# Minibinder variants against a polymerase beta nucleotidyltransferase domain-containing protein

Target sequence: MDKNEILSYLKKHKNELKKKYKISQIVLFGSYAKEKANKQSDIDIAVKTPISDYFKLYELKEELEKAFQASVDIVRIRDHMNHSLKKHIFKDGINV

Starting binder sequence: MSFREMAARILARVKERYGEGEGLSPDEFAEQMEDKFRLALAARRRGMSDEEVIEELAEAALKVVRFMYRRIDEDEARELLREALREILRELQ

This is the structural model for those sequences.
């Protein structure tokens, strides 16, 4: 899948994903957002959610991997996160 | 041995191999794993083999550990978790 197909899927299922995982923000970032991905690249997706249950976040990862047929890396947006990663998400990322 | 102590020992082995990462505290890891620890140890009391208990807990722990480190060799991490859990279960006798 490419950038536009990923974004189309996320936008189409935005309300369902937000409700199921209590997500207030979804951001596509990393190599797929920059159109520099290769076949070993993960699809990097950042989410803002009050959910602290990592098994629930793992369910989200699996759901998206099934939909995209590719490896997905879920990053939880936090106030106290790595500065470089924060820039990657909010400066270079694409809000859904 | 308490769930917090189990979690702390598992995390110590993981951090020794992979560093601190974007990690959970032992208390936070214990909270993630609490239901898994409780169910698996109850199954052990009812006769589930230690090998099956170790496998179930290692797979659950791996799901949490992969969020602590963005890049990890999952096969290596799984075996490290199995080894840590094997040691813990021997001490519960």

All structures and outcomes below came from computational prediction, and none was confirmed by experiment.

## 1. Q32->D and F67->R

With Q32->D and F67->R, the modelled interface deteriorated sharply, and the binder could not be placed reliably. Binder Q32 had hydrogen-bonded to the backbone of target S52 and Y54, while F67 had rested against target Y54, L57, Y58 and I74. Aspartate cannot donate a side-chain hydrogen bond, and arginine puts charge into a hydrophobic patch, so either could have been responsible.

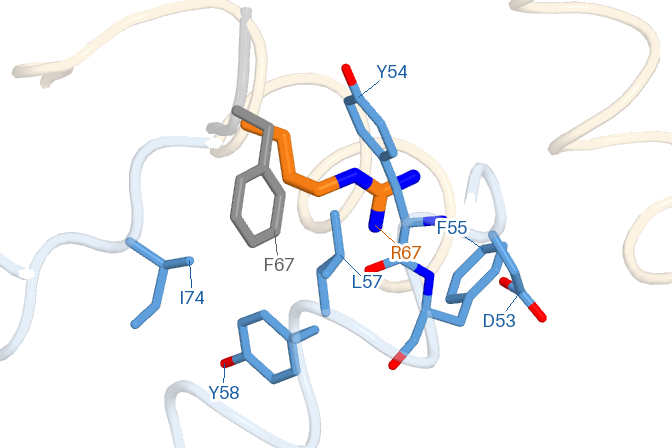
F67->R overlaid on the parent pose near target Y54, L57, Y58 and I74, with the old side chain gray, the new one orange and target residues blue. Each close-up shows one of several predicted models, with close polar atoms joined by dashes; the text counts only contacts that most of the models share.

## 2. L24->V and Q32->N

L24->V and Q32->N greatly improved the modelled interface, and this variant became the parent sequence. V24 still lay against target Y54, and N32 kept the backbone hydrogen bonds while adding contact with target F55. Binder G23 gained a backbone hydrogen bond to Y54, and binder E28 now met that ring and formed a salt bridge with target R76. Binder R66 lost its hydrogen bond to target Y58. The shorter side chains may have let the binder settle closer around Y54, although their contributions were not separated.

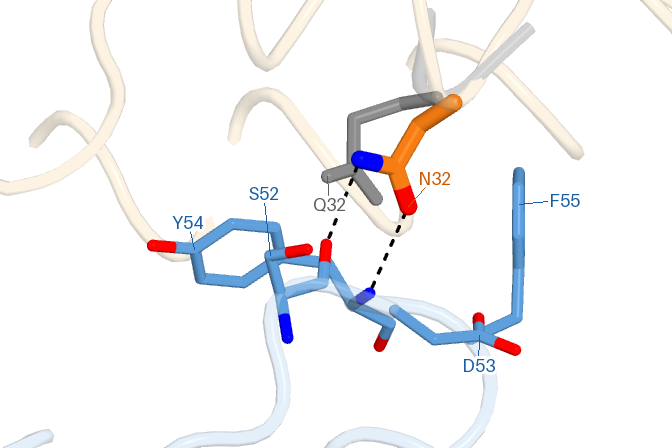
Q32->N beside target S52, D53, Y54 and F55.

## 3. F3->N, V24->P, D27->E and N32->Q

The combination of F3->N, V24->P, D27->E and N32->Q made the modelled interface worse. Positions 3 and 27 had no lasting target contact. P24 still touched target Y54, and Q32 kept the backbone hydrogen bonds but exchanged target F55 for D53. Binder G23 and E28 lost their contacts with target Y54 and R76, which a new salt bridge from binder R71 to target D42 apparently could not offset.

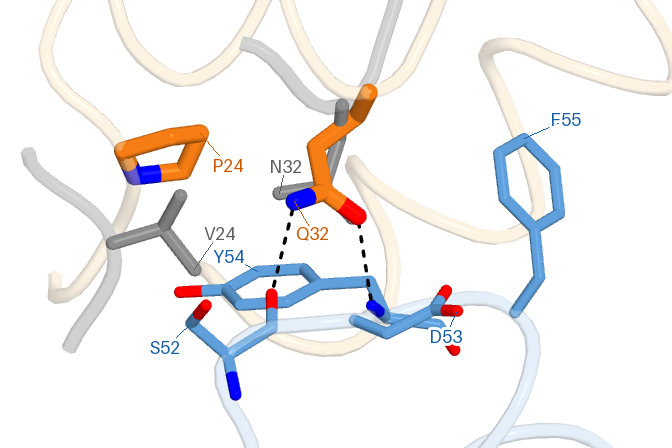
N32->Q and V24->P near target S52, D53, Y54 and F55.

## 4. E28->S and R66->E

After E28->S and R66->E, the modelled interface deteriorated severely, leaving no dependable binding pose. Serine is too short and lacks the charge to replace the salt bridge from binder E28 to target R76, and it offers target Y54 less surface. Binder R66 had lain against target Y58 and K61, so losing that contact could also have mattered.

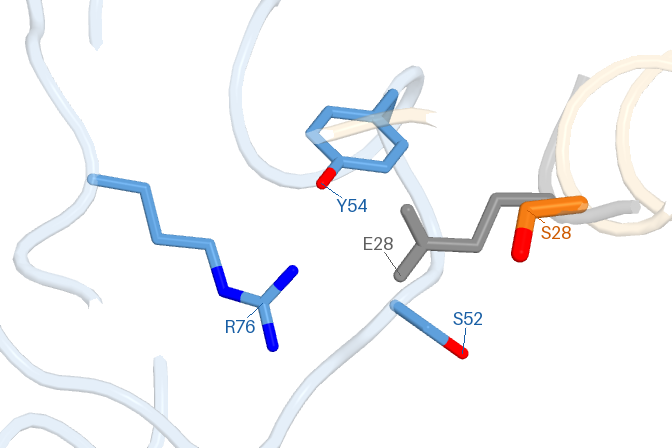
E28->S overlaid on the parent pose near target S52, Y54 and R76.

## 5. V64->I, V65->L, R70->P and E74->R

A large deterioration of the modelled interface followed V64->I, V65->L, R70->P and E74->R, and the binder's placement became uncertain. Binder V65 and E74 had made no consistent target contact. Proline removed the charge with which R70 had paired with target D44 and D73, and may have distorted the loop. Isoleucine may also have crowded the site where V64 met target Y54 and F55.

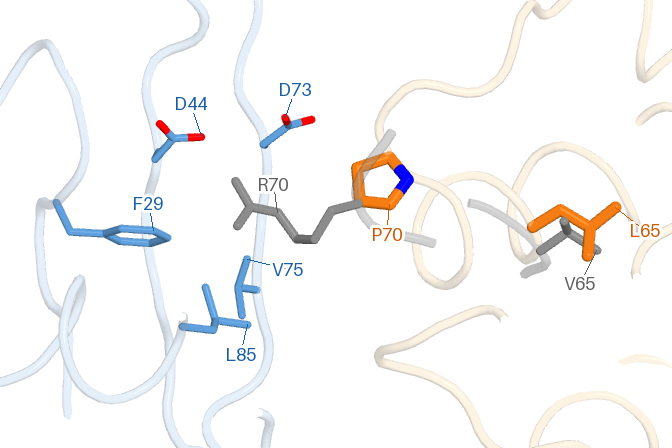
R70->P and V65->L with target F29, D44, D73, V75 and L85.

## 6. K63->R and V64->T

K63->R and V64->T left the modelled interface far worse, with no trustworthy pose. Binder K63 had lain against target F55 and Y58, and V64 against Y54 and F55. Although both mutations looked conservative, a bulkier charged group or a hydroxyl in place of a methyl may have fitted poorly among these rings.

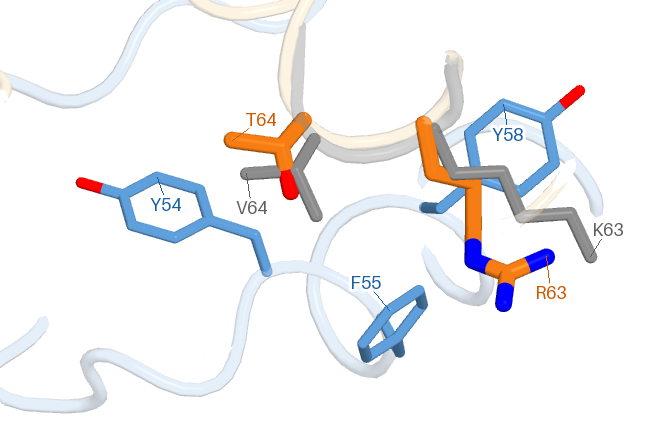
K63->R and V64->T overlaid on the parent pose beside target Y54, F55 and Y58.

## 7. E31->D and L85->V

The modelled interface deteriorated with binder mutations E31->D and L85->V. Neither position consistently touched the target before or after, so the contacts did not explain the result. Both new residues favor helices less than the old ones, making an effect on the binder's fold possible.

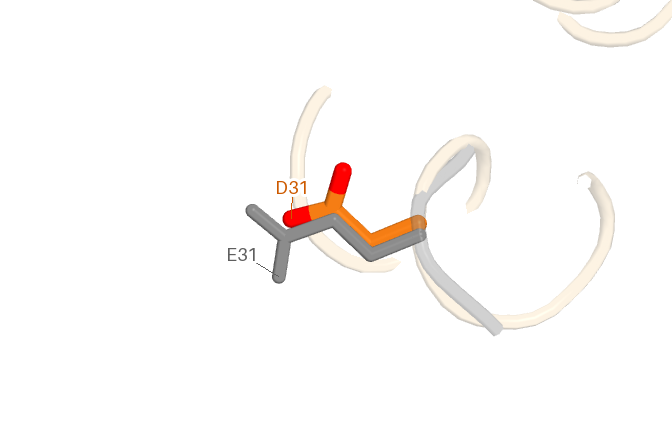
E31->D, with no target residue near enough to draw.

## 8. N32->S and R70->S

Introducing N32->S and R70->S degraded the modelled interface heavily, and no reliable complex emerged. Binder N32 had hydrogen-bonded to the backbone of target S52 and Y54, while R70 had formed salt bridges with target D44 and D73. Serine probably lacked the reach for the first role and had no charge for the second.

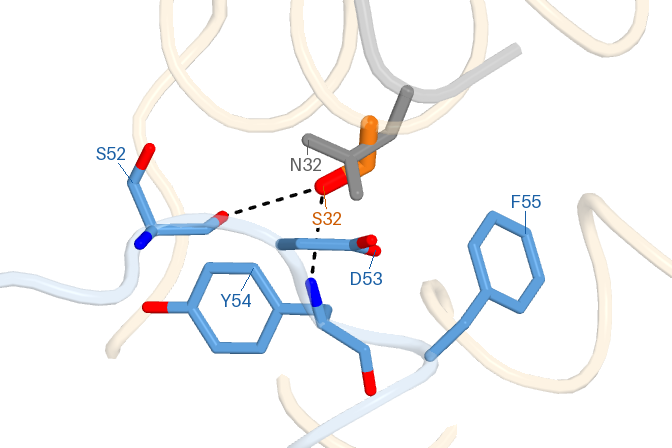
N32->S beside target S52, D53, Y54 and F55.

## 9. E22->T, M33->L, A60->V and K63->R

E22->T, M33->L, A60->V and K63->R caused a steep deterioration in the modelled interface, with the pose left unresolved. Threonine could not reproduce the salt bridge from binder E22 to target R78. The other mutations all bordered target F55, which M33 had grazed and A60 and K63 had pressed against, so crowding was plausible. K63->R had also appeared in variant 6, but was never tested alone.

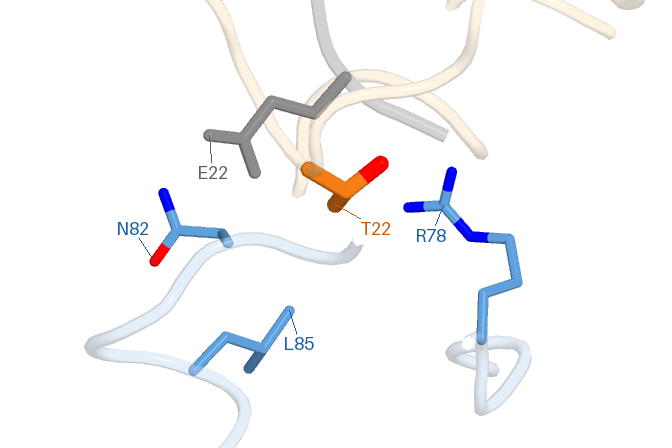
E22->T near target R78, N82 and L85.

## 10. V24->A, N32->Q, F37->W and D75->E

With V24->A, N32->Q, F37->W and D75->E, the modelled interface worsened. A24 no longer reached target Y54, and Q32 kept its backbone hydrogen bonds but lost target F55. Binder E28 gained a hydrogen bond to Y54 while losing its salt bridge to target R76, and the bond from binder G23 to Y54 disappeared. Positions 37 and 75 made no lasting target contact, so the rearrangement around Y54 seemed the likelier cause.

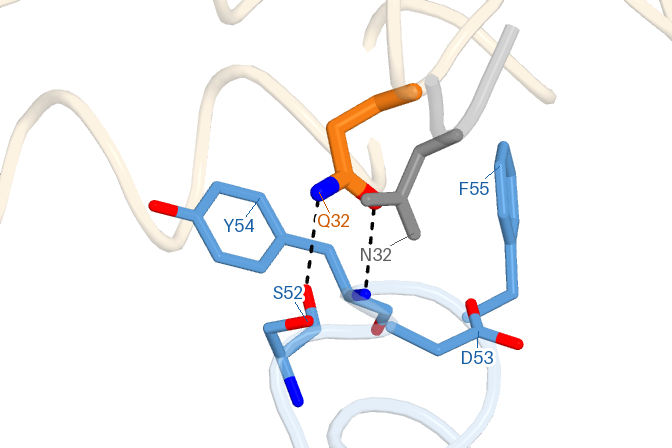
N32->Q with target S52, D53, Y54 and F55.

## 11. L39->E and R66->E

L39->E and R66->E improved the modelled interface, and both were carried into the parent sequence. Position 39 stayed clear of the target. Binder R66 had held a positive charge close to target K61, whereas E66 only brushed Y58 and K61. Relief of that repulsion may have outweighed the lost packing. The result also pointed to E28->S as the more probable source of damage in variant 4.

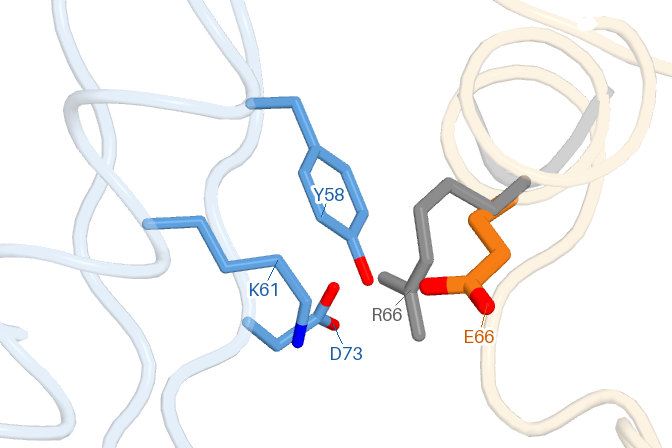
R66->E near target Y58, K61 and D73.

## 12. V24->A and R70->A

The modelled interface deteriorated on adding V24->A and R70->A. Binder R70 had paired with target D44 and D73 and lain against target F29 and L85, whereas alanine made only marginal contact with D73. A24 still touched target Y54, but the backbone hydrogen bond from binder G23 was lost. Either loss could have accounted for the decline.

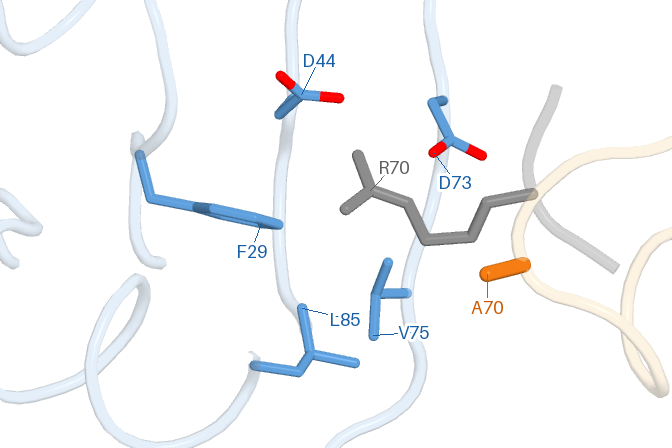
R70->A with target F29, D44, D73, V75 and L85.

## 13. V24->A and N32->Q

V24->A and N32->Q, this time without other mutations, again worsened the modelled interface. A24 lost target Y54, while Q32 retained its backbone hydrogen bonds. Binder E28 traded its packing against Y54 and its salt bridge to target R76 for a hydrogen bond to Y54, and binder G23 lost its bond. That salt bridge was absent from every design with Q32 but survived V24->A in variant 12, suggesting that it depended on the shorter asparagine.

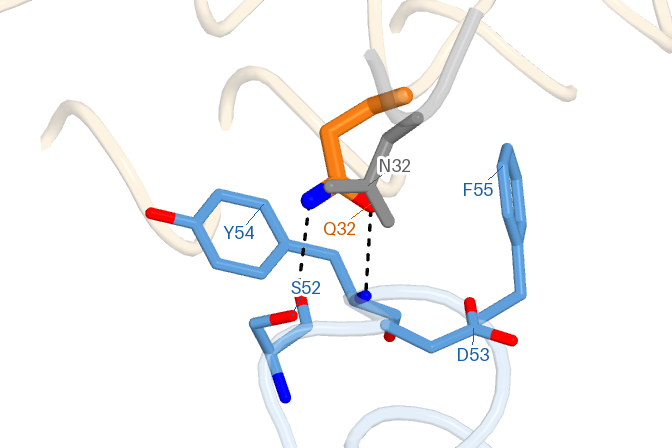
N32->Q next to target S52, D53, Y54 and F55.

## 14. I10->L, D27->E, E31->D and E66->S

Together, I10->L, D27->E, E31->D and E66->S improved the modelled interface, giving a new parent sequence. Positions 10, 27 and 31 had no persistent target contact, and S66 only skimmed target Y58, no longer reaching K61. Binder N32 regained contact with target F55, while binder R70 lost target L85. These small shifts did not clearly explain the gain. E31->D was evidently tolerated here, despite its presence in variant 7.

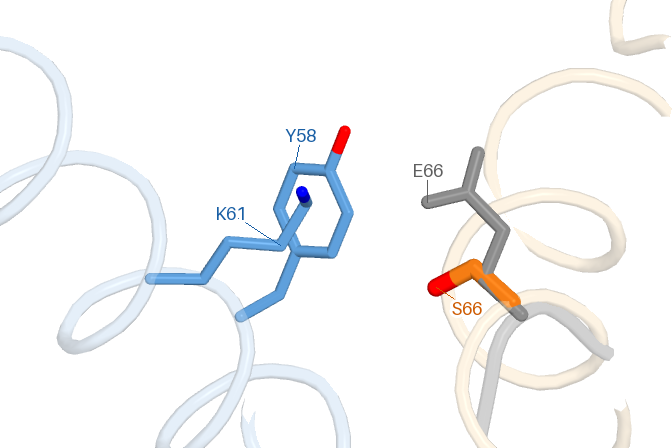
E66->S near target Y58 and K61.

## 15. S66->E and A84->I

S66->E and A84->I left the modelled interface essentially unchanged, and the parent sequence was retained. E66 made light contact with target Y58 and K61, while position 84 stayed away from the target. Glutamate and serine thus appeared similarly acceptable, suggesting that avoiding a positive charge at 66 mattered more than supplying a negative one.

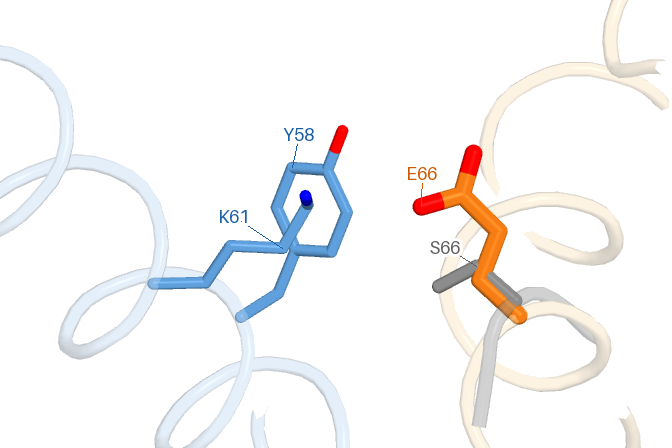
S66->E near target Y58 and K61.

## 16. E79->R and L80->F

The modelled interface held about level with E79->R and L80->F, and neither was kept. Both positions lay in the binder's fourth helix without consistent target contact. Binder R70 picked up contact with target V75, to no evident benefit.

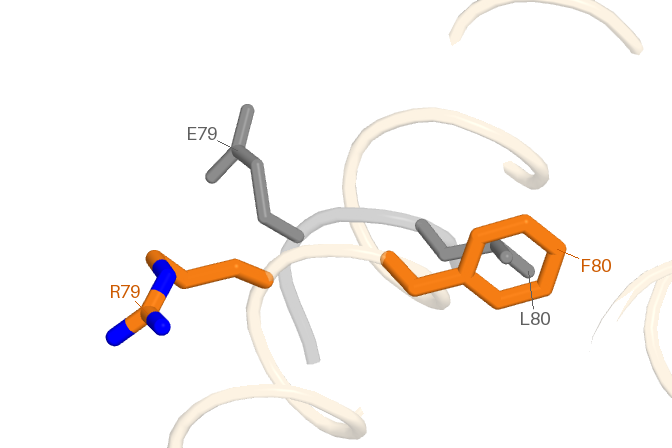
E79->R and L80->F, with no target residue near enough to draw.

## Final design and target preferences

Variant 14 was the best overall, with a confidently predicted interface that was far better than the starting one. It carried I10->L, L24->V, D27->E, E31->D, Q32->N, L39->E and R66->S.

Final binder sequence: MSFREMAARLLARVKERYGEGEGVSPEEFADNMEDKFREALAARRRGMSDEEVIEELAEAALKVVSFMYRRIDEDEARELLREALREILRELQ

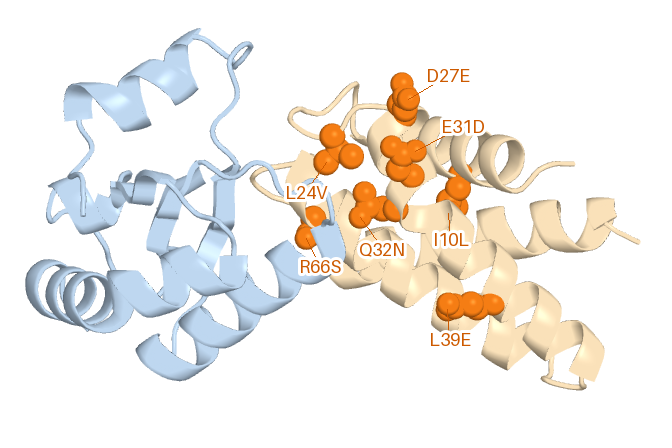
The final complex, with the target pale blue, the binder pale orange and side chains that differ from the start shown as orange spheres.

The predictions favored a close fit around target Y54, F55 and Y58. Binder F67 supplied an aromatic ring against Y54, L57, Y58 and I74, while compact, nonpolar A60 and V64 and the long side chains of K36 and K63 covered F55 and its neighbors. Valine at 24 with asparagine at 32 was the preferred pairing, with N32 bonding to the backbone of target S52 and Y54, and binder G23 to Y54.

Around this core, the models favored an acidic side chain at binder 28 facing target R76, and arginine at 70 facing target D44 and D73. Binder E22 hydrogen-bonded to target N82 in the final model. Serine or glutamate suited position 66, near target K61.

The predictions argued against a positive charge at 66, against losing the charges at 28 and 70, and against moving away from V24 and N32. Variants with bulkier or more polar residues at 60, 63, 64 or 67 also fared poorly. Because every variant combined mutations, these preferences for individual positions remained inferences.